Engineer: The target is the sporulation protein YlmC, with a PRC-barrel domain, from the Terrabacteria group: MTQERSTPLVRLADTHLTLASDLDDIRGRDVVDRNGDEVGEVEDLVIDPGERRVRMLEVGSGGFLGIGEKKQLIPVDAVTGVNDVVHIETAREHVASGPEYDPDIVQEPEYAASVYDHYGYPPFWSPGYIYPGFPFYGAGPR

The starting design is a 63-residue minibinder: QRRRRRKIYYRFKRILQRRRIEARKALRAANGQPPPENLNLEENDPEAMAEDEAIIQRLMALL

This is the structural model for those sequences.
Amino acid sequence: MTQERSTPLVRLADTHLTLASDLDDIRGRDVVDRNGDEVGEVEDLVIDPGERRVRMLEVGSGGFLGIGEKKQLIPVDAVTGVNDVVHIETAREHVASGPEYDPDIVQEPEYAASVYDHYGYPPFWSPGYIYPGFPFYGAGPR
Amino acid sequence: QRRRRRKIYYRFKRILQRRRIEARKALRAANGQPPPENLNLEENDPEAMAEDEAIIQRLMALL
């Protein structure tokens, strides 16, 4: 019962932290799903300030699949590659059905847990968690 | 469109970030300091952040 890593997640924009490399700042890039379909745009990064890691993408969308403007969190674990766009392994319909994100509640631990559960990943505070790296640039050059 | 302006905003931001990052790397090297190991995120100077934001806003206003 040692899950008491009490490092709440926060938005990067609300901190004094910045990315250590400008190449890692994927804000403003489009997100596409495993079929190449548009999911949205990276609007901010949700971070773990205690371990200095990016944990999730805040992705905003404007009306894909008839869905109005929404914000969703996508764990970095779902990212399969990054070039001019961010590629995720999840279908956009699954992203759209996930917990709706309100920036004012991002720090709630239950909310983060619900996001990981939705995508089927172990939460980052799980024993034996291996950070997938950030950002994923695929196997090739950037 | 608003998405296109956001992409332009982050292009400017990354340019200014690169200058700040390279300056910090050079200062660490000049002082004999090792590079940081865990490198998603690092502390930033709030005054420098505010200066860069002001520059970006002026550039965006020209578009």
């Amino acid at each position: 019962m040692t899950q008491e890593r009490s490092t709440p997640l926060v938005r990067l924009a609300d901190t004094h932290l910045t990315l250590a490399s400008d190449l890692d700042d994927i804000r403003g890039r489009d997100v596409v799903d495993r079929n190449g379909d548009e999911v949205g745009e990276v609007e901010d990064l949700v971070i773990d300030p205690g371990e200095r890691r990016v944990r999730m993408l805040e992705v905003g969308s404007g009306g894909f699949l008839g869905i109005g403007e929404k914000k969703q969190l996508i764990p970095v674990d779902a990212v399969t590659g990054v070039n001019d766009v961010v590629h995720i392994e999840t279908a956009r319909e699954h992203v759209a059905s996930g917990p709706e994100y309100d920036p004012d509640i991002v720090q709630e631990p239950e909310y983060a847990a619900s996001v990981y559960d939705h995508y089927g990943y172990p939460p980052f505070w799980s024993p034996g968690y291996i950070y997938p790296g950030f950002p994923f640039y695929g196997a090739g050059p950037r | 469109q608003r998405r296109r302006r956001r992409k332009i905003y982050y292009r400017f931001k990354r340019i200014l970030q690169r200058r700040r990052i390279e300056a910090r790397k050079a200062l660490r090297a000049a002082n004999g300091q090792p590079p940081p190991e865990n490198l998603n995120l690092e502390e930033n100077d709030p005054e420098a952040m505010a200066e860069d934001e002001a520059i970006i806003q002026r550039l965006m206003a020209l578009l």

How does it sit?

Analyst: The binder's first helix lays arginines and a lysine against the target's acidic Asp22, Asp30, Glu38 and Glu41. Binder residues 40 to 44 pair with the target's backbone along His16, Thr18 and Ala20. Every structure and binding effect here comes from computation, not measurement.

Engineer: Call the best design so far the parent. A variant with binder mutations Arg6 to Ser and Glu42 to Arg binds about as well: true or false?

Analyst: False; it is predicted to bind worse, with no reliable placement. Arg6 forms a salt bridge with target Glu41, which serine cannot. Glu42 pairs with target Thr18 through its backbone, so its part is less clear.

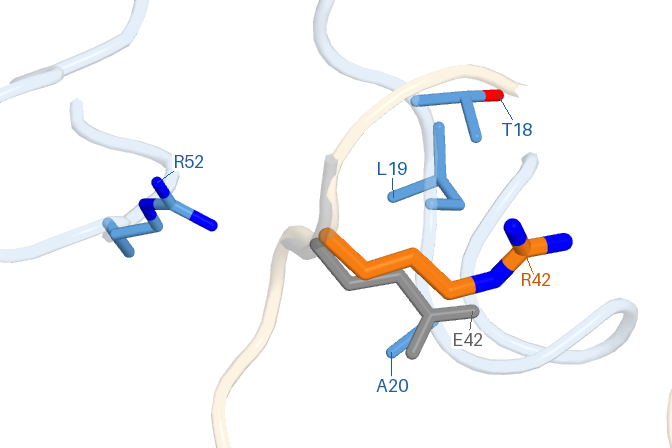
Glu42 to Arg near target Thr18, Ala20 and Arg52, with the old side chain gray, the new orange and target residues blue. The close-ups each come from a single predicted structure, whose polar contacts are dashed; a bond that most other predictions lack is treated as absent in the text.

Engineer: Do Tyr10 to Gln and Glu42 to Gln leave the binder holding the target better or worse?

Analyst: Worse, in the prediction, and the pose is uncertain. Tyr10 rests on target Arg27 and Gly28 and hydrogen-bonds to the target backbone at Glu43. Glutamine lacks that broad ring, though losing Glu42's charge may also matter.

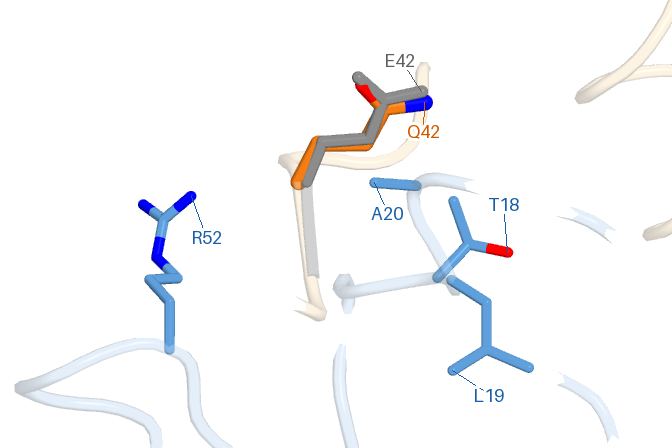
Glu42 to Gln near target Thr18, Ala20 and Arg52.

Engineer: Does Lys7 to His with Leu41 to Tyr retain, exceed or fall short of the parent's binding?

Analyst: It is predicted to fall short, without a dependable pose. Leu41 nestles among target Leu17, Leu19, Ile47, Arg52 and Arg53, where tyrosine may be too bulky. Histidine probably also forfeits Lys7's salt bridge to target Asp30.

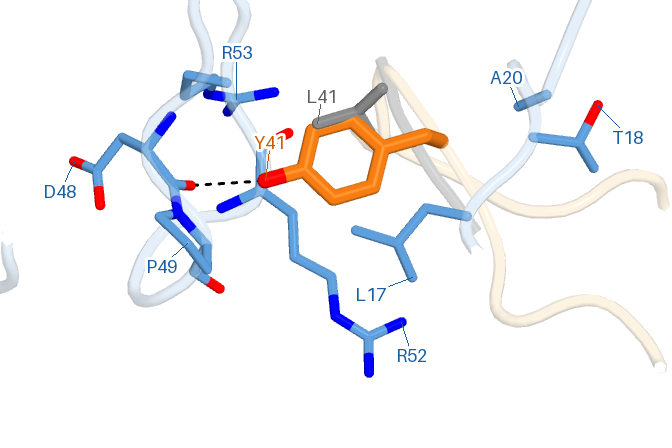
Leu41 to Tyr near target Leu17, Arg52 and Arg53.

Engineer: Would Asn40 to Glu and Leu41 to Ser tighten or loosen the grip?

Analyst: Loosen it, as modelled, leaving the placement unclear. Asn40 hydrogen-bonds to target Val54 and Tyr131. Glutamate brings charge to that partly aromatic patch, while serine removes most of Leu41's nonpolar surface.

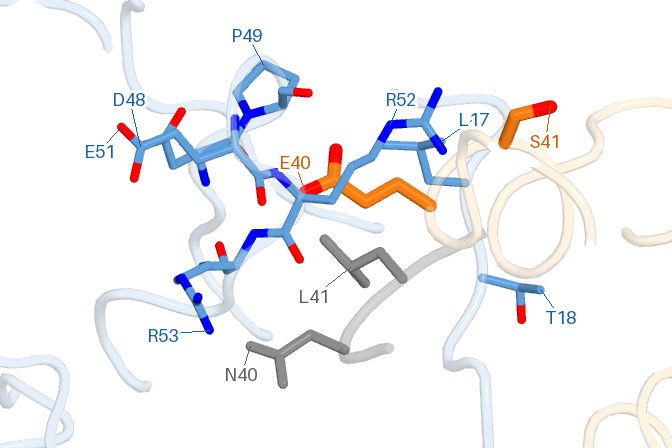
Asn40 to Glu and Leu41 to Ser, overlaid on the parent's pose, near target Leu17, Arg52 and Arg53.

Engineer: Are Tyr10 to Gly and Arg24 to Leu favourable or unfavourable?

Analyst: Unfavourable by prediction, with no settled pose. Arg24 only grazes target Thr18, so I suspect the glycine, which removes the ring and tends to destabilize helices.

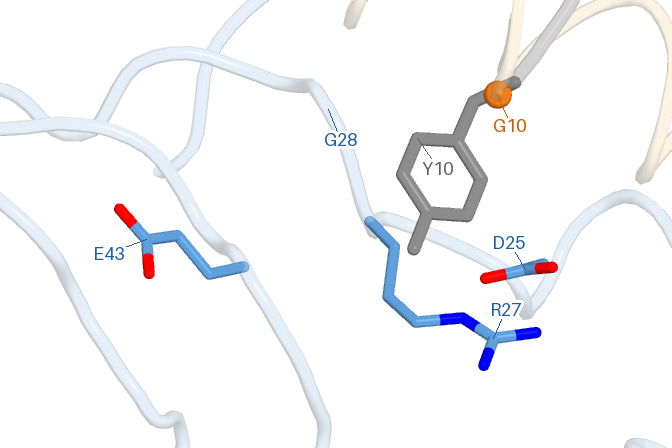
Tyr10 to Gly, overlaid on the parent's pose, near target Arg27, Gly28 and Glu43.

Engineer: Leu41 to Glu with Asn44 to Glu matches the parent: true or false?

Analyst: False; computed binding is worse and the pose unreliable. Burying charge against target Leu19 and Ile47 is probably costly, even with arginines nearby. Asn44's backbone bond to target His16 needs no particular side chain.

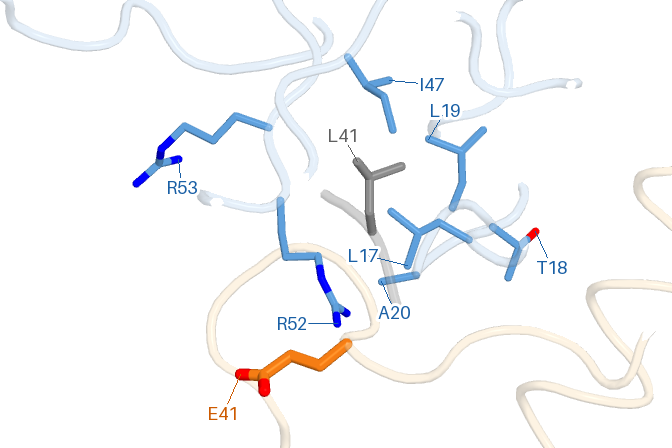
Leu41 to Glu, overlaid on the parent's pose, near target Leu19, Ile47 and Arg52.

Engineer: Better or worse with Glu42 to Gln and Glu43 to Gln?

Analyst: Predicted worse, with no trustworthy arrangement. The amides keep the shape but drop the charges, so the binder's Glu43 cannot keep its salt bridge to target Arg52. That may contribute, but neither mutation is tested alone.

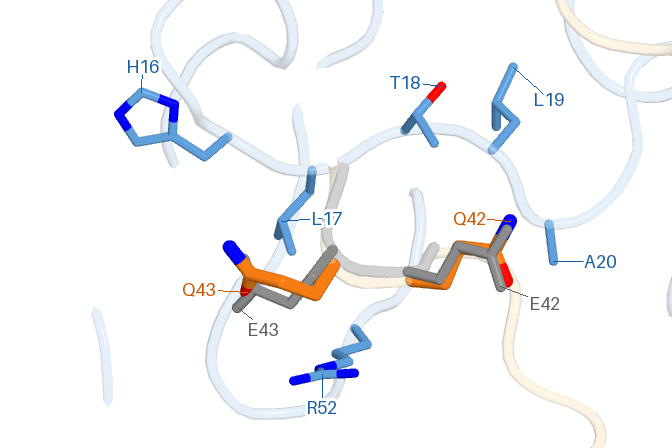
Glu42 to Gln and Glu43 to Gln near target Leu17, Thr18 and Arg52.

Engineer: How does Lys7 to Arg with Leu41 to Ala compare?

Analyst: It falls short in the prediction, with its position unresolved. Arginine preserves the charge facing target Asp30, so the likelier cause is alanine leaving Leu41's pocket underfilled.

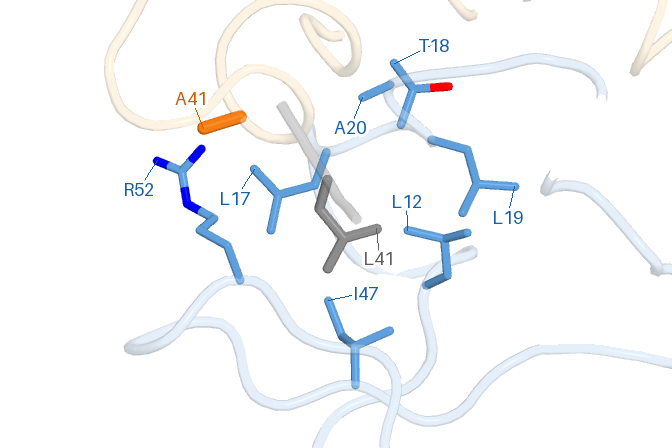
Leu41 to Ala, overlaid on the parent's pose, near target Leu17, Leu19 and Ile47.

Engineer: Would Arg6 to Gln and Leu41 to Met tighten or loosen binding?

Analyst: They are expected to loosen it, and no clear pose emerges. Methionine stays hydrophobic but lacks leucine's branched shape, while glutamine gives up the salt bridge to target Glu41. Either could be responsible.

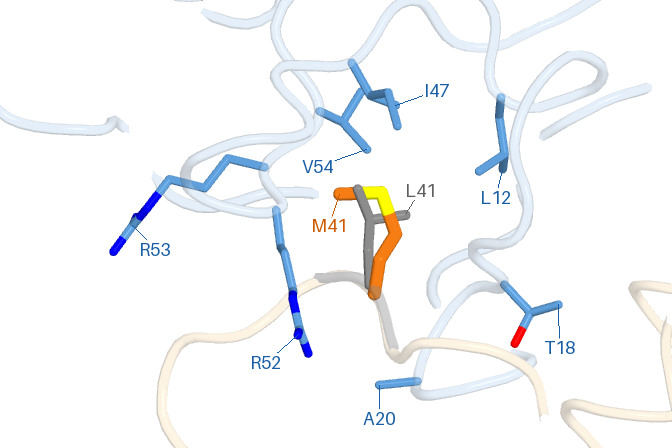
Leu41 to Met near target Ile47, Arg52 and Arg53.

Engineer: Is Gln17 to Ile with Arg24 to Ile favourable or unfavourable?

Analyst: Unfavourable, as computed, with a doubtful placement. Isoleucine cannot make Gln17's hydrogen bond to target Asp25, and branching close to the backbone may suit the helix poorly at both positions.

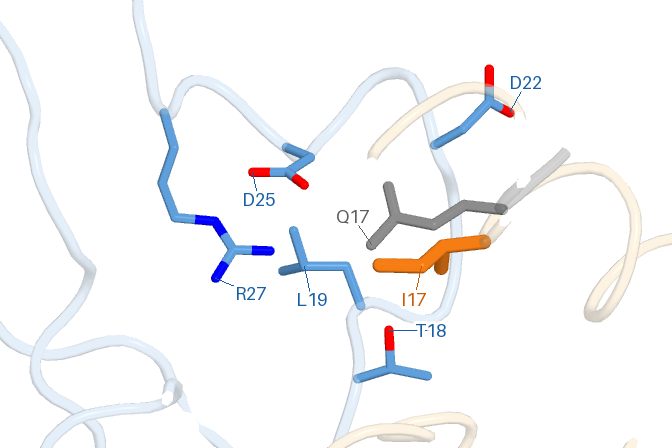
Gln17 to Ile, overlaid on the parent's pose, near target Asp22 and Asp25.

Engineer: Arg14 to Gln with Leu41 to Asn binds like the parent: true or false?

Analyst: False; predicted binding is worse, with no firm pose. Arg14 hydrogen-bonds to the target backbone at Asp25 and Arg27, which shorter glutamine may not reach. Asparagine puts a polar group into Leu41's largely nonpolar pocket.

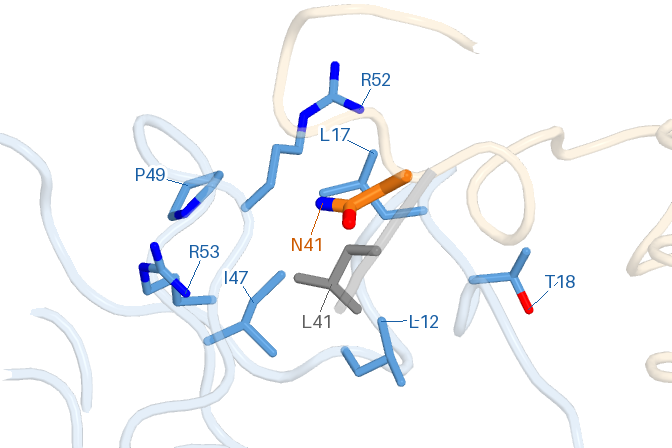
Leu41 to Asn, overlaid on the parent's pose, near target Leu17, Ile47 and Arg52.

Engineer: With Arg3 to Ala and Asn40 to Gln, does the variant hold the target better or worse than the parent?

Analyst: Neither; predicted binding is about equal, so the parent stays. Gln40 keeps the hydrogen bonds to target Ala20, Val54 and Tyr131 and adds another to Phe134's backbone. Ala3 loses the salt bridges to target Asp30, Glu38 and Glu41, so they are either dispensable or compensated.

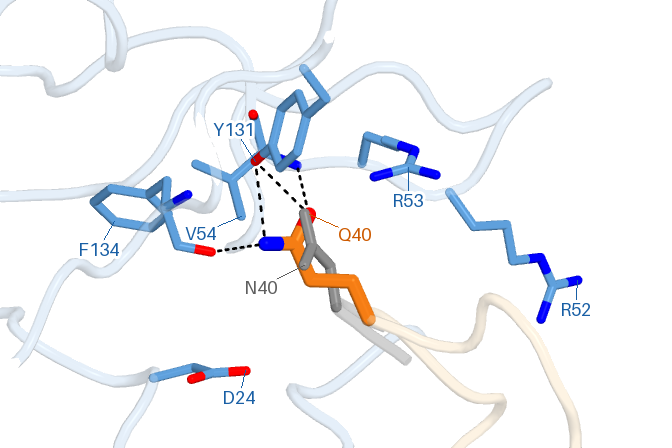
Asn40 to Gln near target Val54, Tyr131 and Phe134.

Engineer: Does Gln17 to Met with Asn44 to Gln retain, exceed or fall short of the parent's binding?

Analyst: It is predicted to exceed it by far, and becomes the parent. Met17 trades the hydrogen bond to target Asp25 for packing against target Leu19 and Asp22, while Gln44 repeats asparagine's contacts. Binder Arg6 gains a salt bridge to target Glu43, and binder Lys13 loses its like-charge approach to target Arg27. Flexible, unbranched methionine may fit where isoleucine might not, though it is not isolated here.

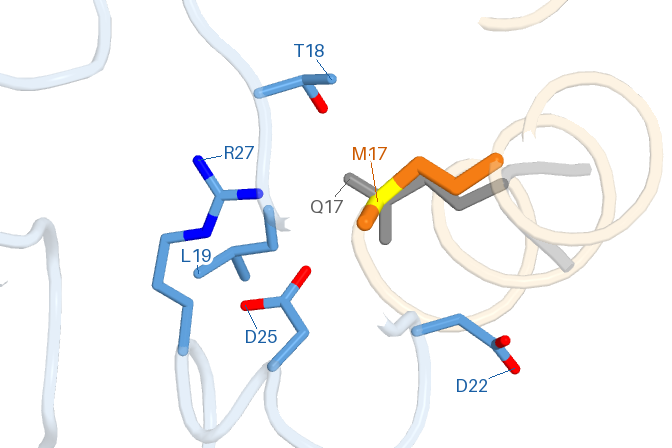
Gln17 to Met near target Leu19, Asp22 and Asp25.

Engineer: Would Ala23 to Glu and Asn40 to Tyr tighten or loosen the grip?

Analyst: Tighten it, as modelled, and both carry forward. Tyr40 gives up hydrogen bonds to target Arg52, Val54 and Tyr131, but keeps the Ala20 backbone pairing and lies against Arg53, Tyr131 and Phe134. Aromatic packing plausibly helps. Position 23 has no lasting target contact either way, though an indirect effect is possible.

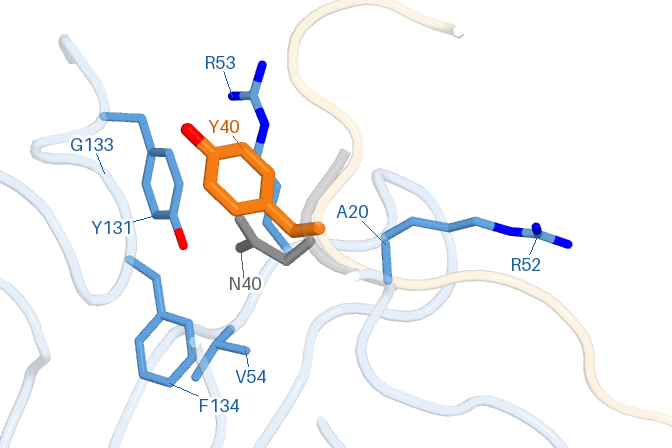
Asn40 to Tyr near target Arg53, Tyr131 and Phe134.

Engineer: Are Glu43 to Met and Met49 to Ala favourable or unfavourable?

Analyst: Neither; the prediction looks neutral, and neither is kept. Met43 loses the salt bridge to target Arg52 but lies against His16, Leu17 and Arg52, while Ala49 lets go of target His16. Packing may substitute for charge at 43, so that bridge seems inessential.

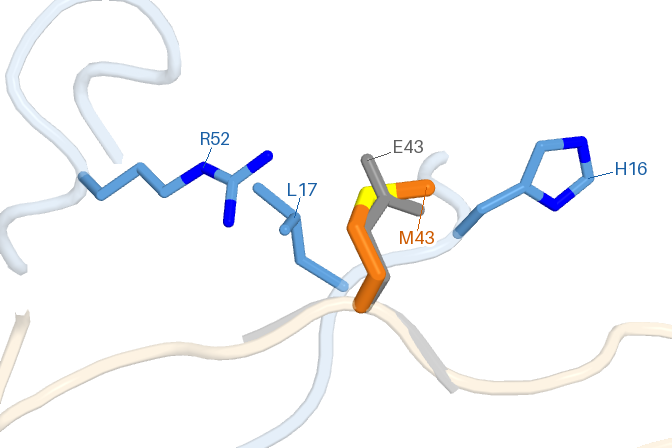
Glu43 to Met near target His16, Leu17 and Arg52.

Engineer: Arg14 to Tyr with Tyr40 to Leu equals the parent: true or false?

Analyst: False; it is predicted to bind far worse, with no credible pose. Tyrosine is unlikely to reproduce Arg14's bonds to the target backbone, and leucine removes the ring beside target Tyr131 and Phe134. The two costs cannot be separated.

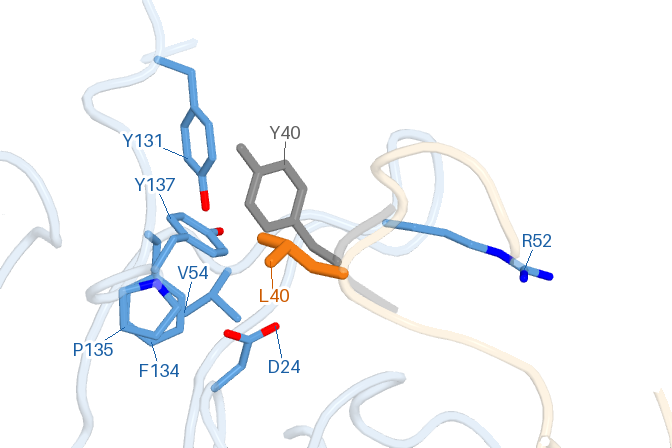
Tyr40 to Leu near target Val54, Tyr131 and Phe134.

Engineer: Better or worse with Leu39 to Pro and Met49 to Glu?

Analyst: Predicted better, making this the parent. Glu49 hydrogen-bonds to target His16, where methionine only packed. Pro39 merely brushes target Ala20, on which leucine rested, but may stiffen the loop: neighbouring Asn38 gains a hydrogen bond to target Arg52's backbone. Binder Arg3 also regains salt bridges to target Asp30 and Glu41.

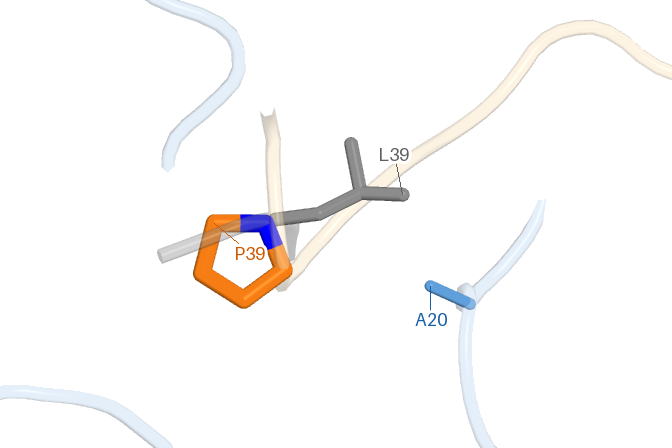
Leu39 to Pro near target Ala20.

Engineer: Does Met17 to Gln with Glu49 to Met retain, exceed or fall short of that?

Analyst: It falls far short in the prediction. Gln17 regains the hydrogen bond to target Asp25 but loses the packing on Asp22, Met49 loses the bond to target His16, and binder Lys13 again crowds the like-charged target Arg27. This supports Met17 and Glu49 without dividing the credit.

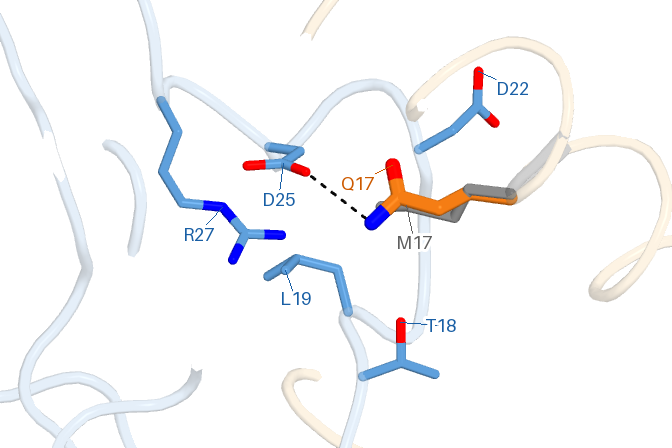
Met17 to Gln near target Asp22, Asp25 and Arg27.

Engineer: Which design is best overall?

Analyst: The one carrying Met17, Glu23, Pro39, Tyr40, Gln44 and Glu49, confidently placed and predicted to bind far better than the start: QRRRRRKIYYRFKRILMRRRIEERKALRAANGQPPPENPYLEEQDPEAEAEDEAIIQRLMALL

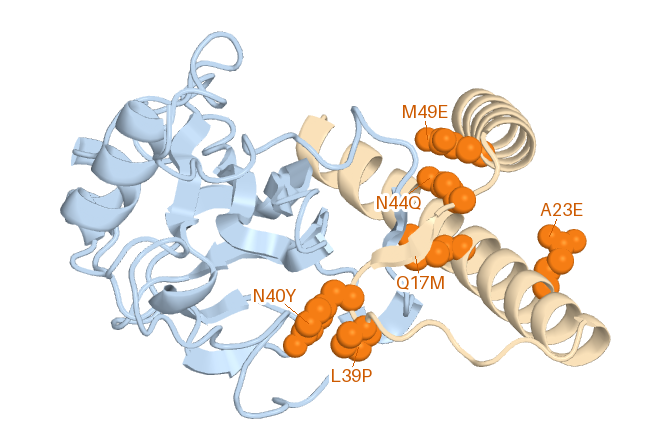
The final complex, with the target pale blue, the binder pale orange and side chains differing from the start as orange spheres.

Engineer: What does this target want from a binder?

Analyst: On the binder's first helix, the predictions favour positive side chains at 6, 7 and 14, a tyrosine ring at 10 and flexible, nonpolar methionine at 17. In the loop and strand, they favour proline at 39, an aromatic at 40 against target Tyr131 and Phe134, leucine at 41 against target Leu19 and Ile47, and intact backbone pairing through 44. Glutamate suits 42, and also 49, facing target His16. Binder positions 3 and 43 look more tolerant.

Avoid shrinking, enlarging or adding polarity to Leu41, or stripping Arg6, Tyr10 or Arg14. Every variant changing those is predicted to bind worse, though mutations always come in pairs, so each preference remains an inference.